Scientist: The target is a carrier domain-containing protein from Paenibacillus, possibly just one domain of it: MNTQINAQAITDSVTRIVNQHLQSSTEIKQTDSLKERGMDSIVCMRIIVELENEFNIEIEDEDLLIENYENINTITELMSRLVAKI

The starting binder is a nanobody: QVQLVESGGGLVQAGGSLRLSCAASESISSIYRMGWFRQAPGPEREFVATIFISDGFTYYRNSVKGRFTISRDNAKNTVYLQMNNMKPEDTAVYYCAASKSPDIVLGDDYEYWGQGTQVTVSS

Predicted structure:
Amino acid sequence: MNTQINAQAITDSVTRIVNQHLQSSTEIKQTDSLKERGMDSIVCMRIIVELENEFNIEIEDEDLLIENYENINTITELMSRLVAKI
Amino acid sequence: QVQLVESGGGLVQAGGSLRLSCAASESISSIYRMGWFRQAPGPEREFVATIFISDGFTYYRNSVKGRFTISRDNAKNTVYLQMNNMKPEDTAVYYCAASKSPDIVLGDDYEYWGQGTQVTVSS
């Protein structure tokens, strides 16, 4: 685990990026289904690109699984795992 | 029913360039996204690049970023893959694919596929 990056900072970054790409009339909570909040394929891919840039990582094909992008929590878990590999 | 026809494949030396074309049988403005995939002998078919037709947003497999460019020409109902600085590991059959669905699909689950065009990179 890279000790320079904490879980709250990762959560904050993921939350910000998700909110930048979804237009929602209500706050998006960490367990909300992003598909039900308006995420389609283009929005999902935009979020993925922004996450790669934010965390300076490369997301590989095996991590491009729909269940990894179900909500803010699952995206945060993926980012934590990928950042720990650096 | 969308029919896709790839062209432009062939033999190229390492470091060289090649441009693939994928002509669609209908207006690509009715298509949500188009992409390129490739298959080398043995392993699974591999994602290369995707373009979302409505706004031109693109996404690339990491190993081709900076070398390959996907683009579209709506007037010609065609999507292109410009491949520069090619390497022997780029050798594969390249397939064009299209989807009309906005559903979140992050793999090769596309409704329409071309028959493929061979690309061979010699060292």

How does it sit?

Colleague: Every structure and effect I describe is predicted by computer, not measured. Numbering runs sequentially along each chain. The binder's Tyr32, Phe52, Phe57 and Tyr59 line the target's helix from Ser41 to Glu52. In CDR3, Ile104 and Leu106 lie against the target's Cys44 and nearby hydrophobic residues. The binder's Asp55, Arg61 and Lys65 form salt bridges with the target's Arg46, Asp61 and Glu52, respectively.

Scientist: The first step changes tyrosine 32 to phenylalanine in CDR1 and phenylalanine 52 to glycine in CDR2. What do the originals touch?

Colleague: Tyr32 hydrogen-bonds to the target's Asp40 and Ile42 backbone. Both rings contact Ser41 and Ile42, and Phe52 also reaches Met45. The pair is predicted to be deleterious, and the model cannot place the binder reliably. Losing either the hydroxyl or the ring could be responsible. The starting sequence remains the working design.

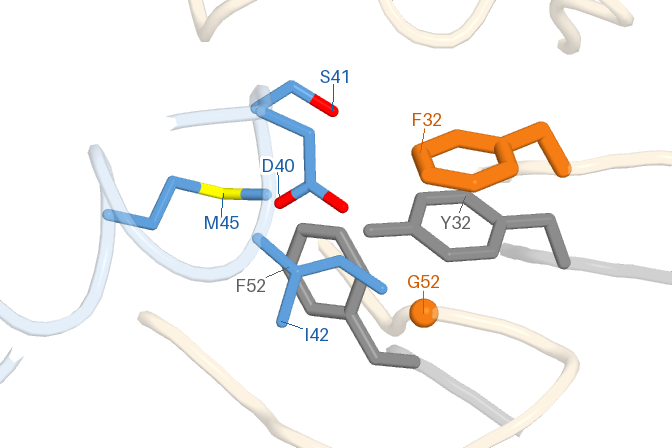
Tyrosine 32 to phenylalanine and phenylalanine 52 to glycine, with old side chains gray, new ones orange, and the target's Asp40, Ser41, Ile42 and Met45 blue. Dashes in these pictures mark polar contacts in a single prediction; only those that persist from model to model count as bonds in the text.

Scientist: What about arginine 33 to glutamine, in CDR1?

Colleague: Arg33 hydrogen-bonds to the target's Ser41. Predicted affinity increases, and this becomes the working design. Gln33 only grazes Ser41, but the binder's Pro102 backbone gains a hydrogen bond there, and its Asp103 pairs with the target's Lys35, although the Lys65 salt bridge goes. A shorter, neutral side chain may let CDR3 settle differently.

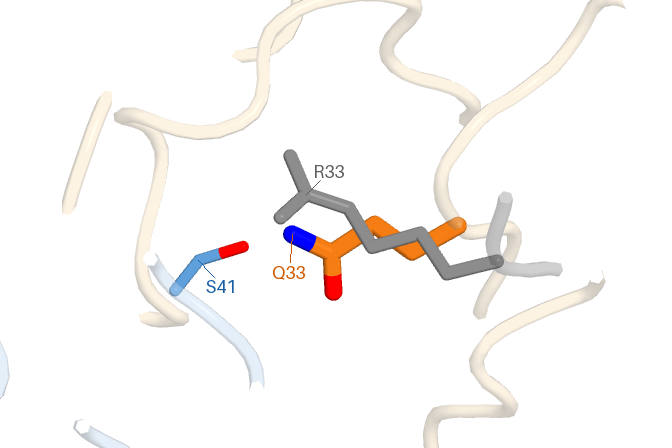
Arginine 33 to glutamine, beside the target's Ser41.

Scientist: And phenylalanine 52 to asparagine?

Colleague: Phe52 rests on the target's Ser41, Ile42 and Met45. The variant is a poorer predicted binder, so Phe52 stays. Asn52 reaches only Ile42, and its polar amide probably suits this greasy spot badly.

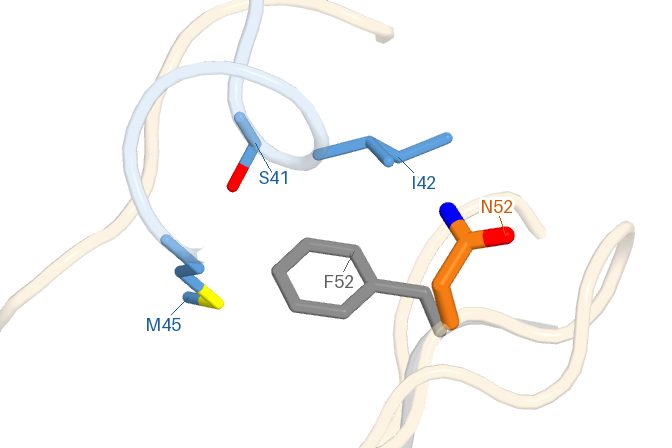
Phenylalanine 52 to asparagine, near the target's Ser41, Ile42 and Met45.

Scientist: Suppose CDR2 takes phenylalanine 57 to leucine and tyrosine 59 to asparagine.

Colleague: Phe57 covers the target's Ile42, Met45 and Arg46, while Tyr59 lies on Met45 and Val49 and hydrogen-bonds to Glu52. The modelled interaction gets much weaker, with no dependable binding orientation, and both edits are dropped. Removing both rings likely uncovers much of the helix, though their shares cannot be separated.

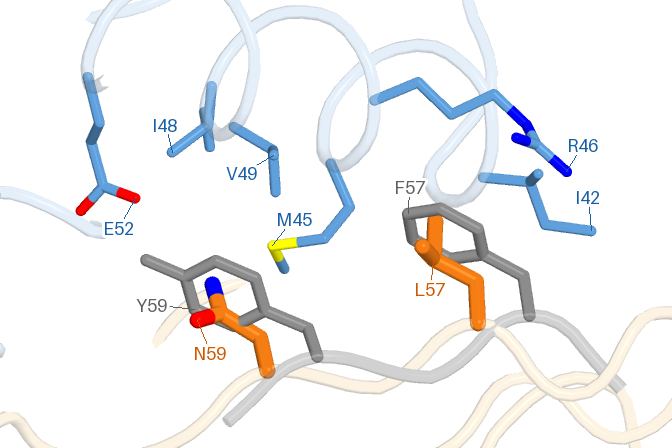
Phenylalanine 57 to leucine and tyrosine 59 to asparagine, along the target's Ile42, Met45, Arg46, Val49 and Glu52.

Scientist: How about phenylalanine 57 to tyrosine with valine 105 to tyrosine?

Colleague: Phe57 has those same contacts, and Val105, in CDR3, nestles against the target's Ser41, Cys44 and Ile66. Together the edits are predicted to be harmful, and neither is kept. Tyr57 loses Met45, and Tyr105 just brushes Ser41 and Met45. The added hydroxyl at 57 or the bulk at 105 may disturb the fit.

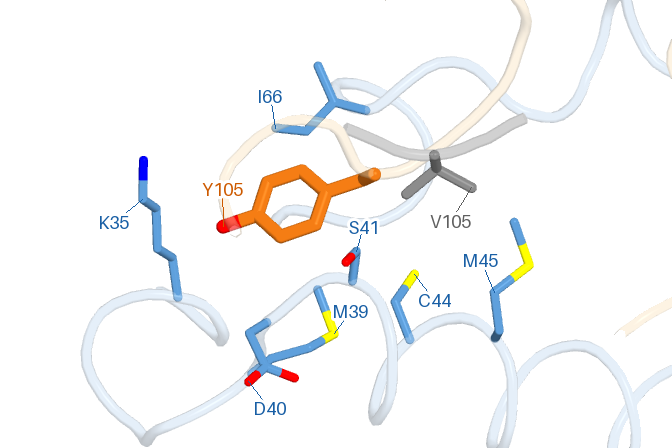
Valine 105 to tyrosine, with the target's Ser41, Cys44, Met45 and Ile66.

Scientist: What does phenylalanine 52 to alanine do?

Colleague: It removes the ring lying on the target's Ser41, Ile42 and Met45. The edit is predicted to be neutral, and the working design keeps Phe52. Ala52 touches only Ile42, while the binder's Gln33 gains a hydrogen bond to Ser41 and other contacts shift. So the ring seems dispensable here, perhaps because a small nonpolar replacement lets its neighbours adjust.

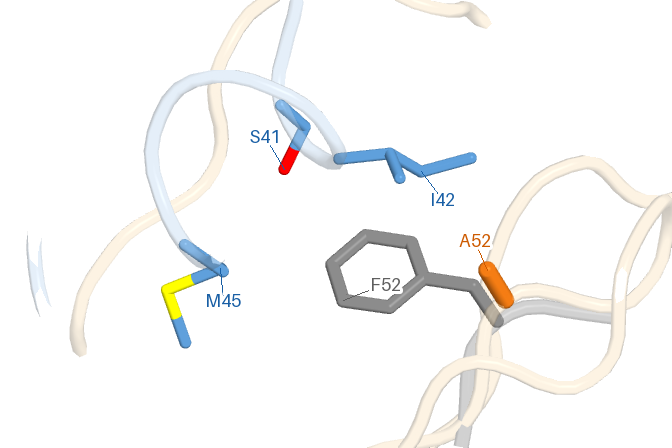
Phenylalanine 52 to alanine, near the target's Ser41, Ile42 and Met45.

Scientist: And tyrosine 59 to isoleucine?

Colleague: Tyr59 spans the target's Met45, Val49 and Glu52, hydrogen-bonding to that glutamate. Predicted affinity decreases sharply and no trustworthy complex emerges, so Tyr59 stays. Hydrophobicity alone seems insufficient: tyrosine offers both a flat face for the helix and a hydroxyl for the carboxylate.

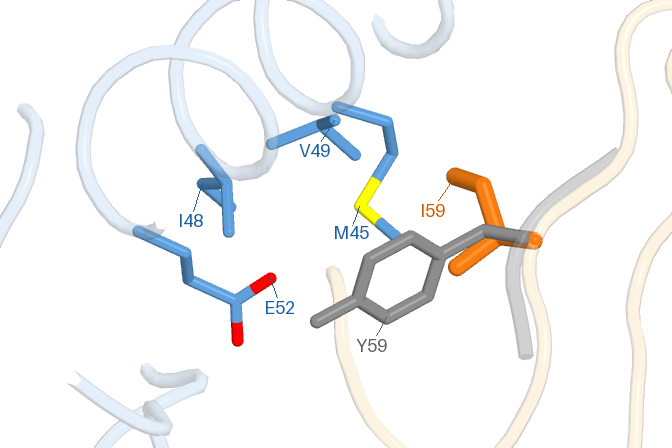
Tyrosine 59 to isoleucine, facing the target's Met45, Ile48, Val49 and Glu52.

Scientist: The next step pairs tyrosine 32 to tryptophan with aspartate 103 to tyrosine.

Colleague: Tyr32 hydrogen-bonds to the target's Asp40, and Asp103, in CDR3, forms a salt bridge with Lys35. The result is a better predicted binder, and both edits enter the working design. Trp32 lies against Asp40 and Ile42 and hydrogen-bonds to Ser41, while Tyr103 rests on Lys35 and Asp40. Broader aromatic coverage may outweigh an exposed salt bridge, but neither edit can take the credit alone.

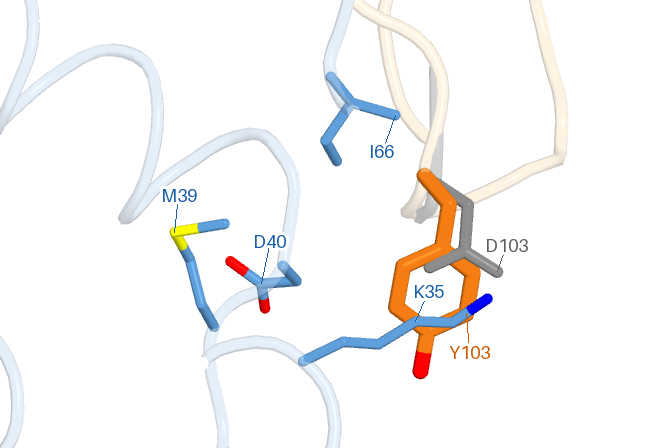
Aspartate 103 to tyrosine, with the target's Lys35, Met39, Asp40 and Ile66.

Scientist: What about valine 105 to asparagine?

Colleague: Val105 now sits among the target's Ser41, Cys44, Met45, Leu64, Leu65 and Ile66. The modelled interaction gets weaker, and the edit is discarded. Asn105 makes only a glancing contact with Ile66, and the binder's Gly107 loses its backbone hydrogen bond to Leu64. This largely hydrophobic pocket probably cannot repay an amide for giving up its water.

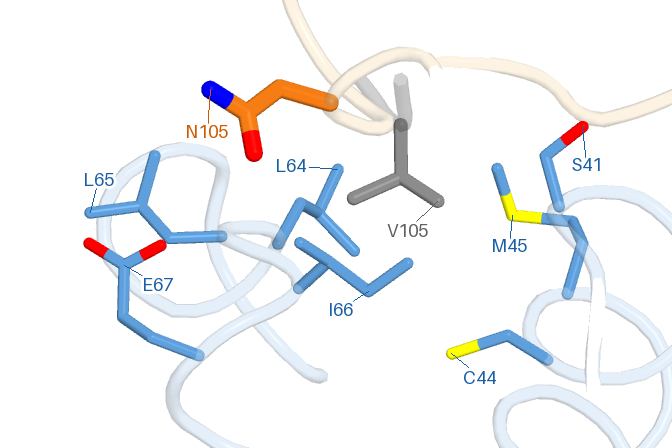
Valine 105 to asparagine, among the target's Ser41, Cys44, Met45, Leu64, Leu65 and Ile66.

Scientist: And phenylalanine 52 to valine?

Colleague: Phe52 still contacts the target's Ser41, Ile42 and Met45. This is a far poorer predicted binder, so it is set aside. Val52 keeps only Ile42, and the binder's Trp32 and Val105 lose some packing. Valine's branching near the backbone might be awkward, but the contacts do not really explain why it differs so much from alanine, tested on an earlier design.

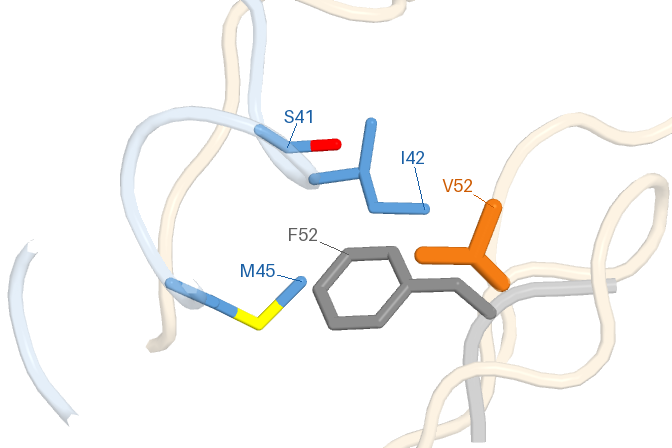
Phenylalanine 52 to valine, near the target's Ser41, Ile42 and Met45.

Scientist: What happens with valine 105 to tyrosine on its own?

Colleague: Val105 occupies the pocket between the target's Cys44, Met45 and Leu64 to Ile66. The edit is predicted to be deleterious and is not kept. Tyr105 retains Ser41, Cys44 and Ile66, but the binder's Gly107 and Asp108 lose their hold on Leu64 to Ile66. The rigid ring probably pushes that part of CDR3 away.

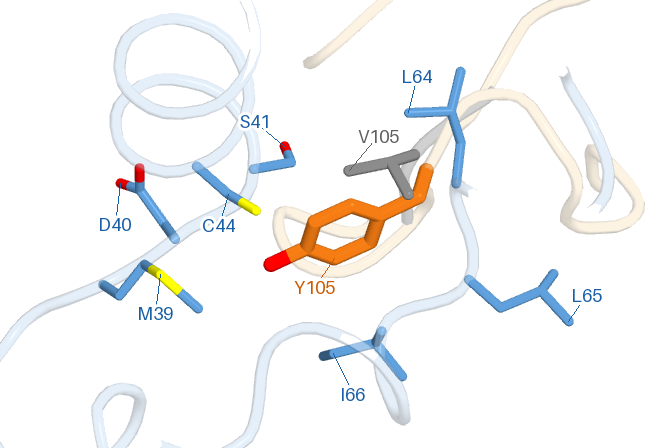
Valine 105 to tyrosine, with the target's Ser41, Cys44, Leu64, Leu65 and Ile66.

Scientist: How about valine 105 to leucine with leucine 106 to glycine?

Colleague: Val105 sits in that pocket, and Leu106 leans on the target's Met45 and Leu64. The pair is predicted to be beneficial and joins the working design. Leu105 gives up Leu65 but reaches Tyr69, while Gly106 hardly touches the target. A longer aliphatic side chain may fill the pocket more fully, or glycine may ease the loop's turn.

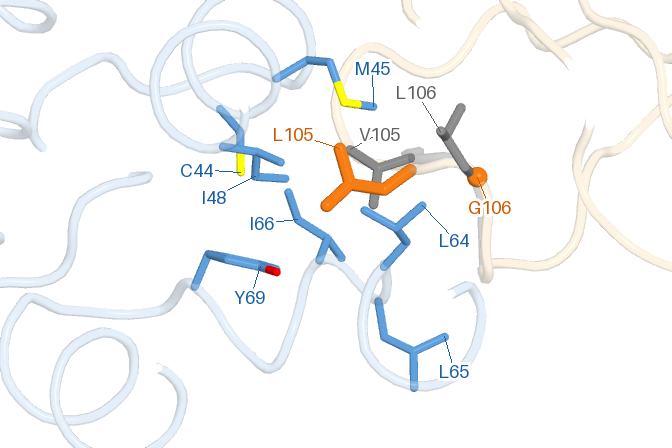
Valine 105 to leucine and leucine 106 to glycine, beside the target's Cys44, Met45, Leu64, Ile66 and Tyr69.

Scientist: Then serine 101 to aspartate, with glycine 106 to leucine?

Colleague: Ser101, in CDR3, has no lasting contact, and Gly106 skims the target's Met45 and Leu64. Predicted affinity is about unchanged, so the working design stands. Asp101 finds no partner, and Leu106 regains its packing on those residues. That suggests the previous gain owes more to Leu105 than to glycine, although the edit at 101 clouds the comparison.

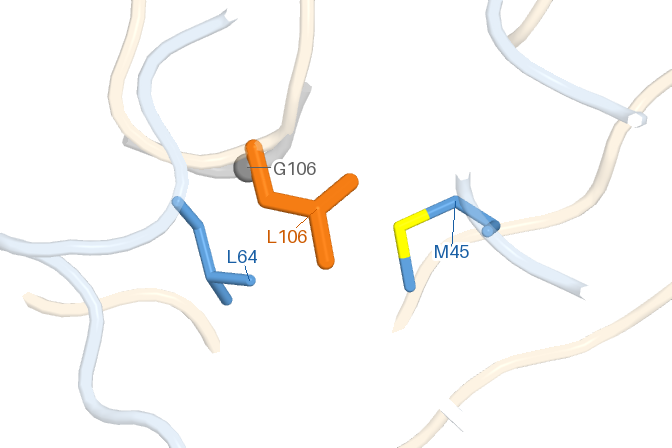
Glycine 106 to leucine, next to the target's Met45 and Leu64.

Scientist: And isoleucine 53 to methionine, in CDR2, with serine 101 to aspartate?

Colleague: Neither original residue touches the target consistently. The combination is predicted to be harmless, but with no gain it is not adopted. The replacements make no regular contact either, which probably explains the indifference.

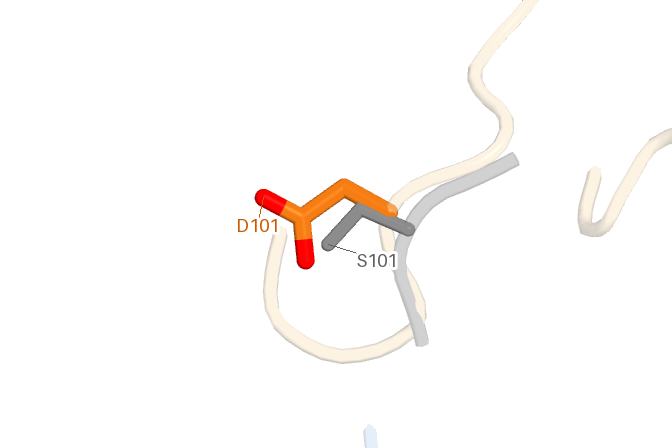
Serine 101 to aspartate, with no target residue close enough to draw.

Scientist: What about glutamine 33 to serine and phenylalanine 52 to glutamine?

Colleague: Gln33 grazes the target's Ser41, and Phe52 covers Ser41, Ile42 and Met45. Predicted affinity decreases, so both originals remain. Ser33 has no stable contact, and Gln52 hydrogen-bonds to Ser41 and keeps Ile42 but loses Met45. As with asparagine, an amide may be unwelcome at 52, though serine could contribute.

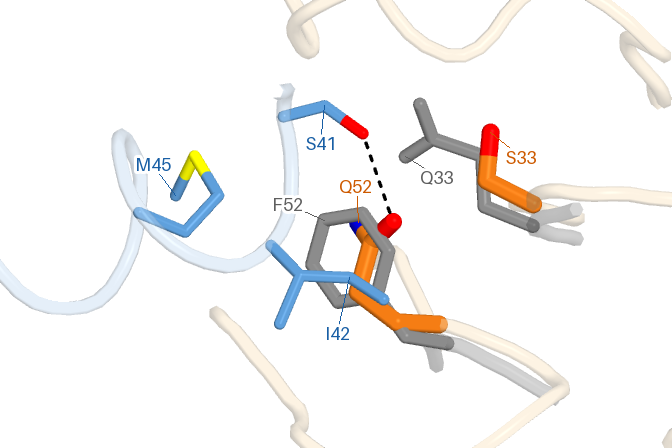
Glutamine 33 to serine and phenylalanine 52 to glutamine, near the target's Ser41, Ile42 and Met45.

Scientist: Suppose instead glutamine 33 to glutamate and phenylalanine 52 to methionine.

Colleague: Again, Gln33 brushes the target's Ser41 and Phe52 spans Ser41, Ile42 and Met45. The pair is predicted to be very harmful, leaves the binder's placement uncertain, and is dropped. A negative charge not far from the target's Asp40 could be costly, as could trading a ring for a flexible chain.

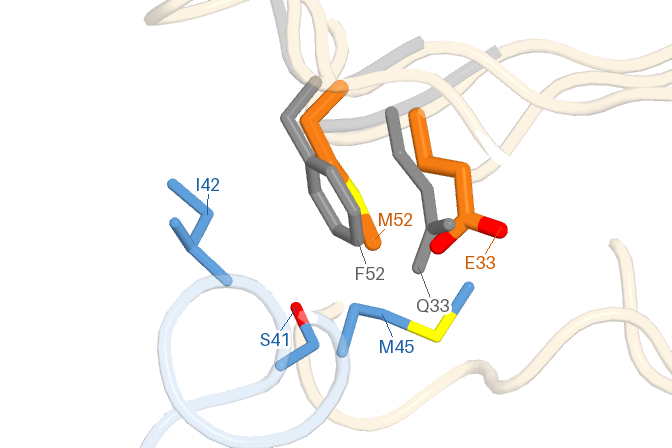
Glutamine 33 to glutamate and phenylalanine 52 to methionine, near the target's Ser41, Ile42 and Met45.

Scientist: And serine 101 to aspartate alone?

Colleague: Ser101 stays clear of the target. The modelled interaction is essentially the same, and serine is retained. Asp101 also stays clear, and new contacts from the binder's Arg61 and Asn62 to the target's Glu58 bring no evident benefit. This position appears to lie outside the interface.

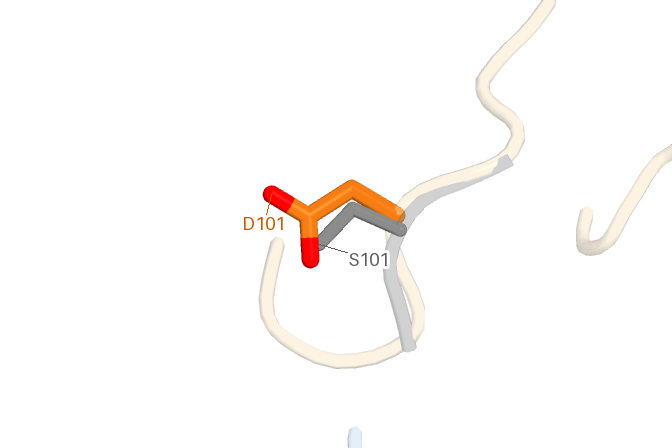
Serine 101 to aspartate, with no target residue within drawing range.

Scientist: What about tyrosine 103 to aspartate with glycine 106 to aspartate?

Colleague: Tyr103 rests on the target's Lys35 and Asp40, and Gly106 lightly touches Met45 and Leu64. This is a poorer predicted binder, and neither edit is kept. Asp103 restores the Lys35 salt bridge. Asp106 takes over the backbone hydrogen bond to Leu64 from the binder's Gly107, and Asp108 loses Leu65 and Ile66. The lost ring, a charge beside hydrophobic residues, or both may be responsible.

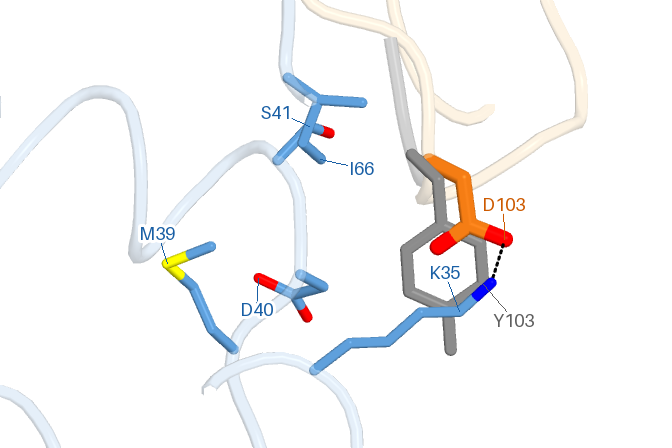
Tyrosine 103 to aspartate, with the target's Lys35, Met39, Asp40, Ser41 and Ile66.

Scientist: Which design comes out best overall?

Colleague: The one carrying Trp32, Gln33, Tyr103, Leu105 and Gly106. It is a far better predicted binder than the start, with a confidently modelled interface.

Its sequence is: QVQLVESGGGLVQAGGSLRLSCAASESISSIWQMGWFRQAPGPEREFVATIFISDGFTYYRNSVKGRFTISRDNAKNTVYLQMNNMKPEDTAVYYCAASKSPYILGGDDYEYWGQGTQVTVSS

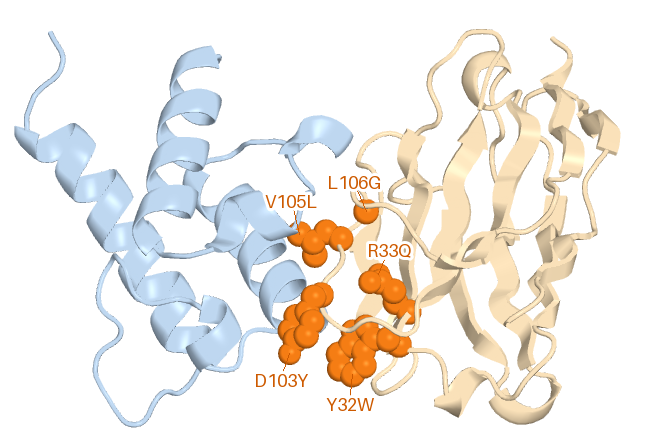
The whole final complex, with the target pale blue, the binder pale orange, and side chains that differ from the start as orange spheres.

Scientist: So what does this target want from a binder?

Colleague: The predictions favor aromatic cover along its Ser41 to Glu52 helix, especially the binder's Tyr59, with its hydroxyl on Glu52, alongside Phe57 and Phe52. They favor an aliphatic residue at binder position 105, with leucine reaching into the pocket formed by the target's Cys44, Met45, Leu64, Ile66 and Tyr69. Near the target's Lys35 and Asp40, they favor Trp32 and Tyr103 as a pair, and glutamine over arginine at binder position 33.

Around that core, the best model has the binder's Pro102, Gly107 and Asp108 hydrogen-bonding to the target's backbone, and its Asp55 and Arg61 forming salt bridges. Binder positions 53 and 101 tolerate the edits tried, and 106 accepts glycine or leucine.

The predictions argue against losing Tyr59, placing asparagine or tyrosine at 105, and putting valine or an amide at 52, although alanine is tolerated there. Acidic residues at 33 and 106 also deserve caution, though each is seen only alongside another edit.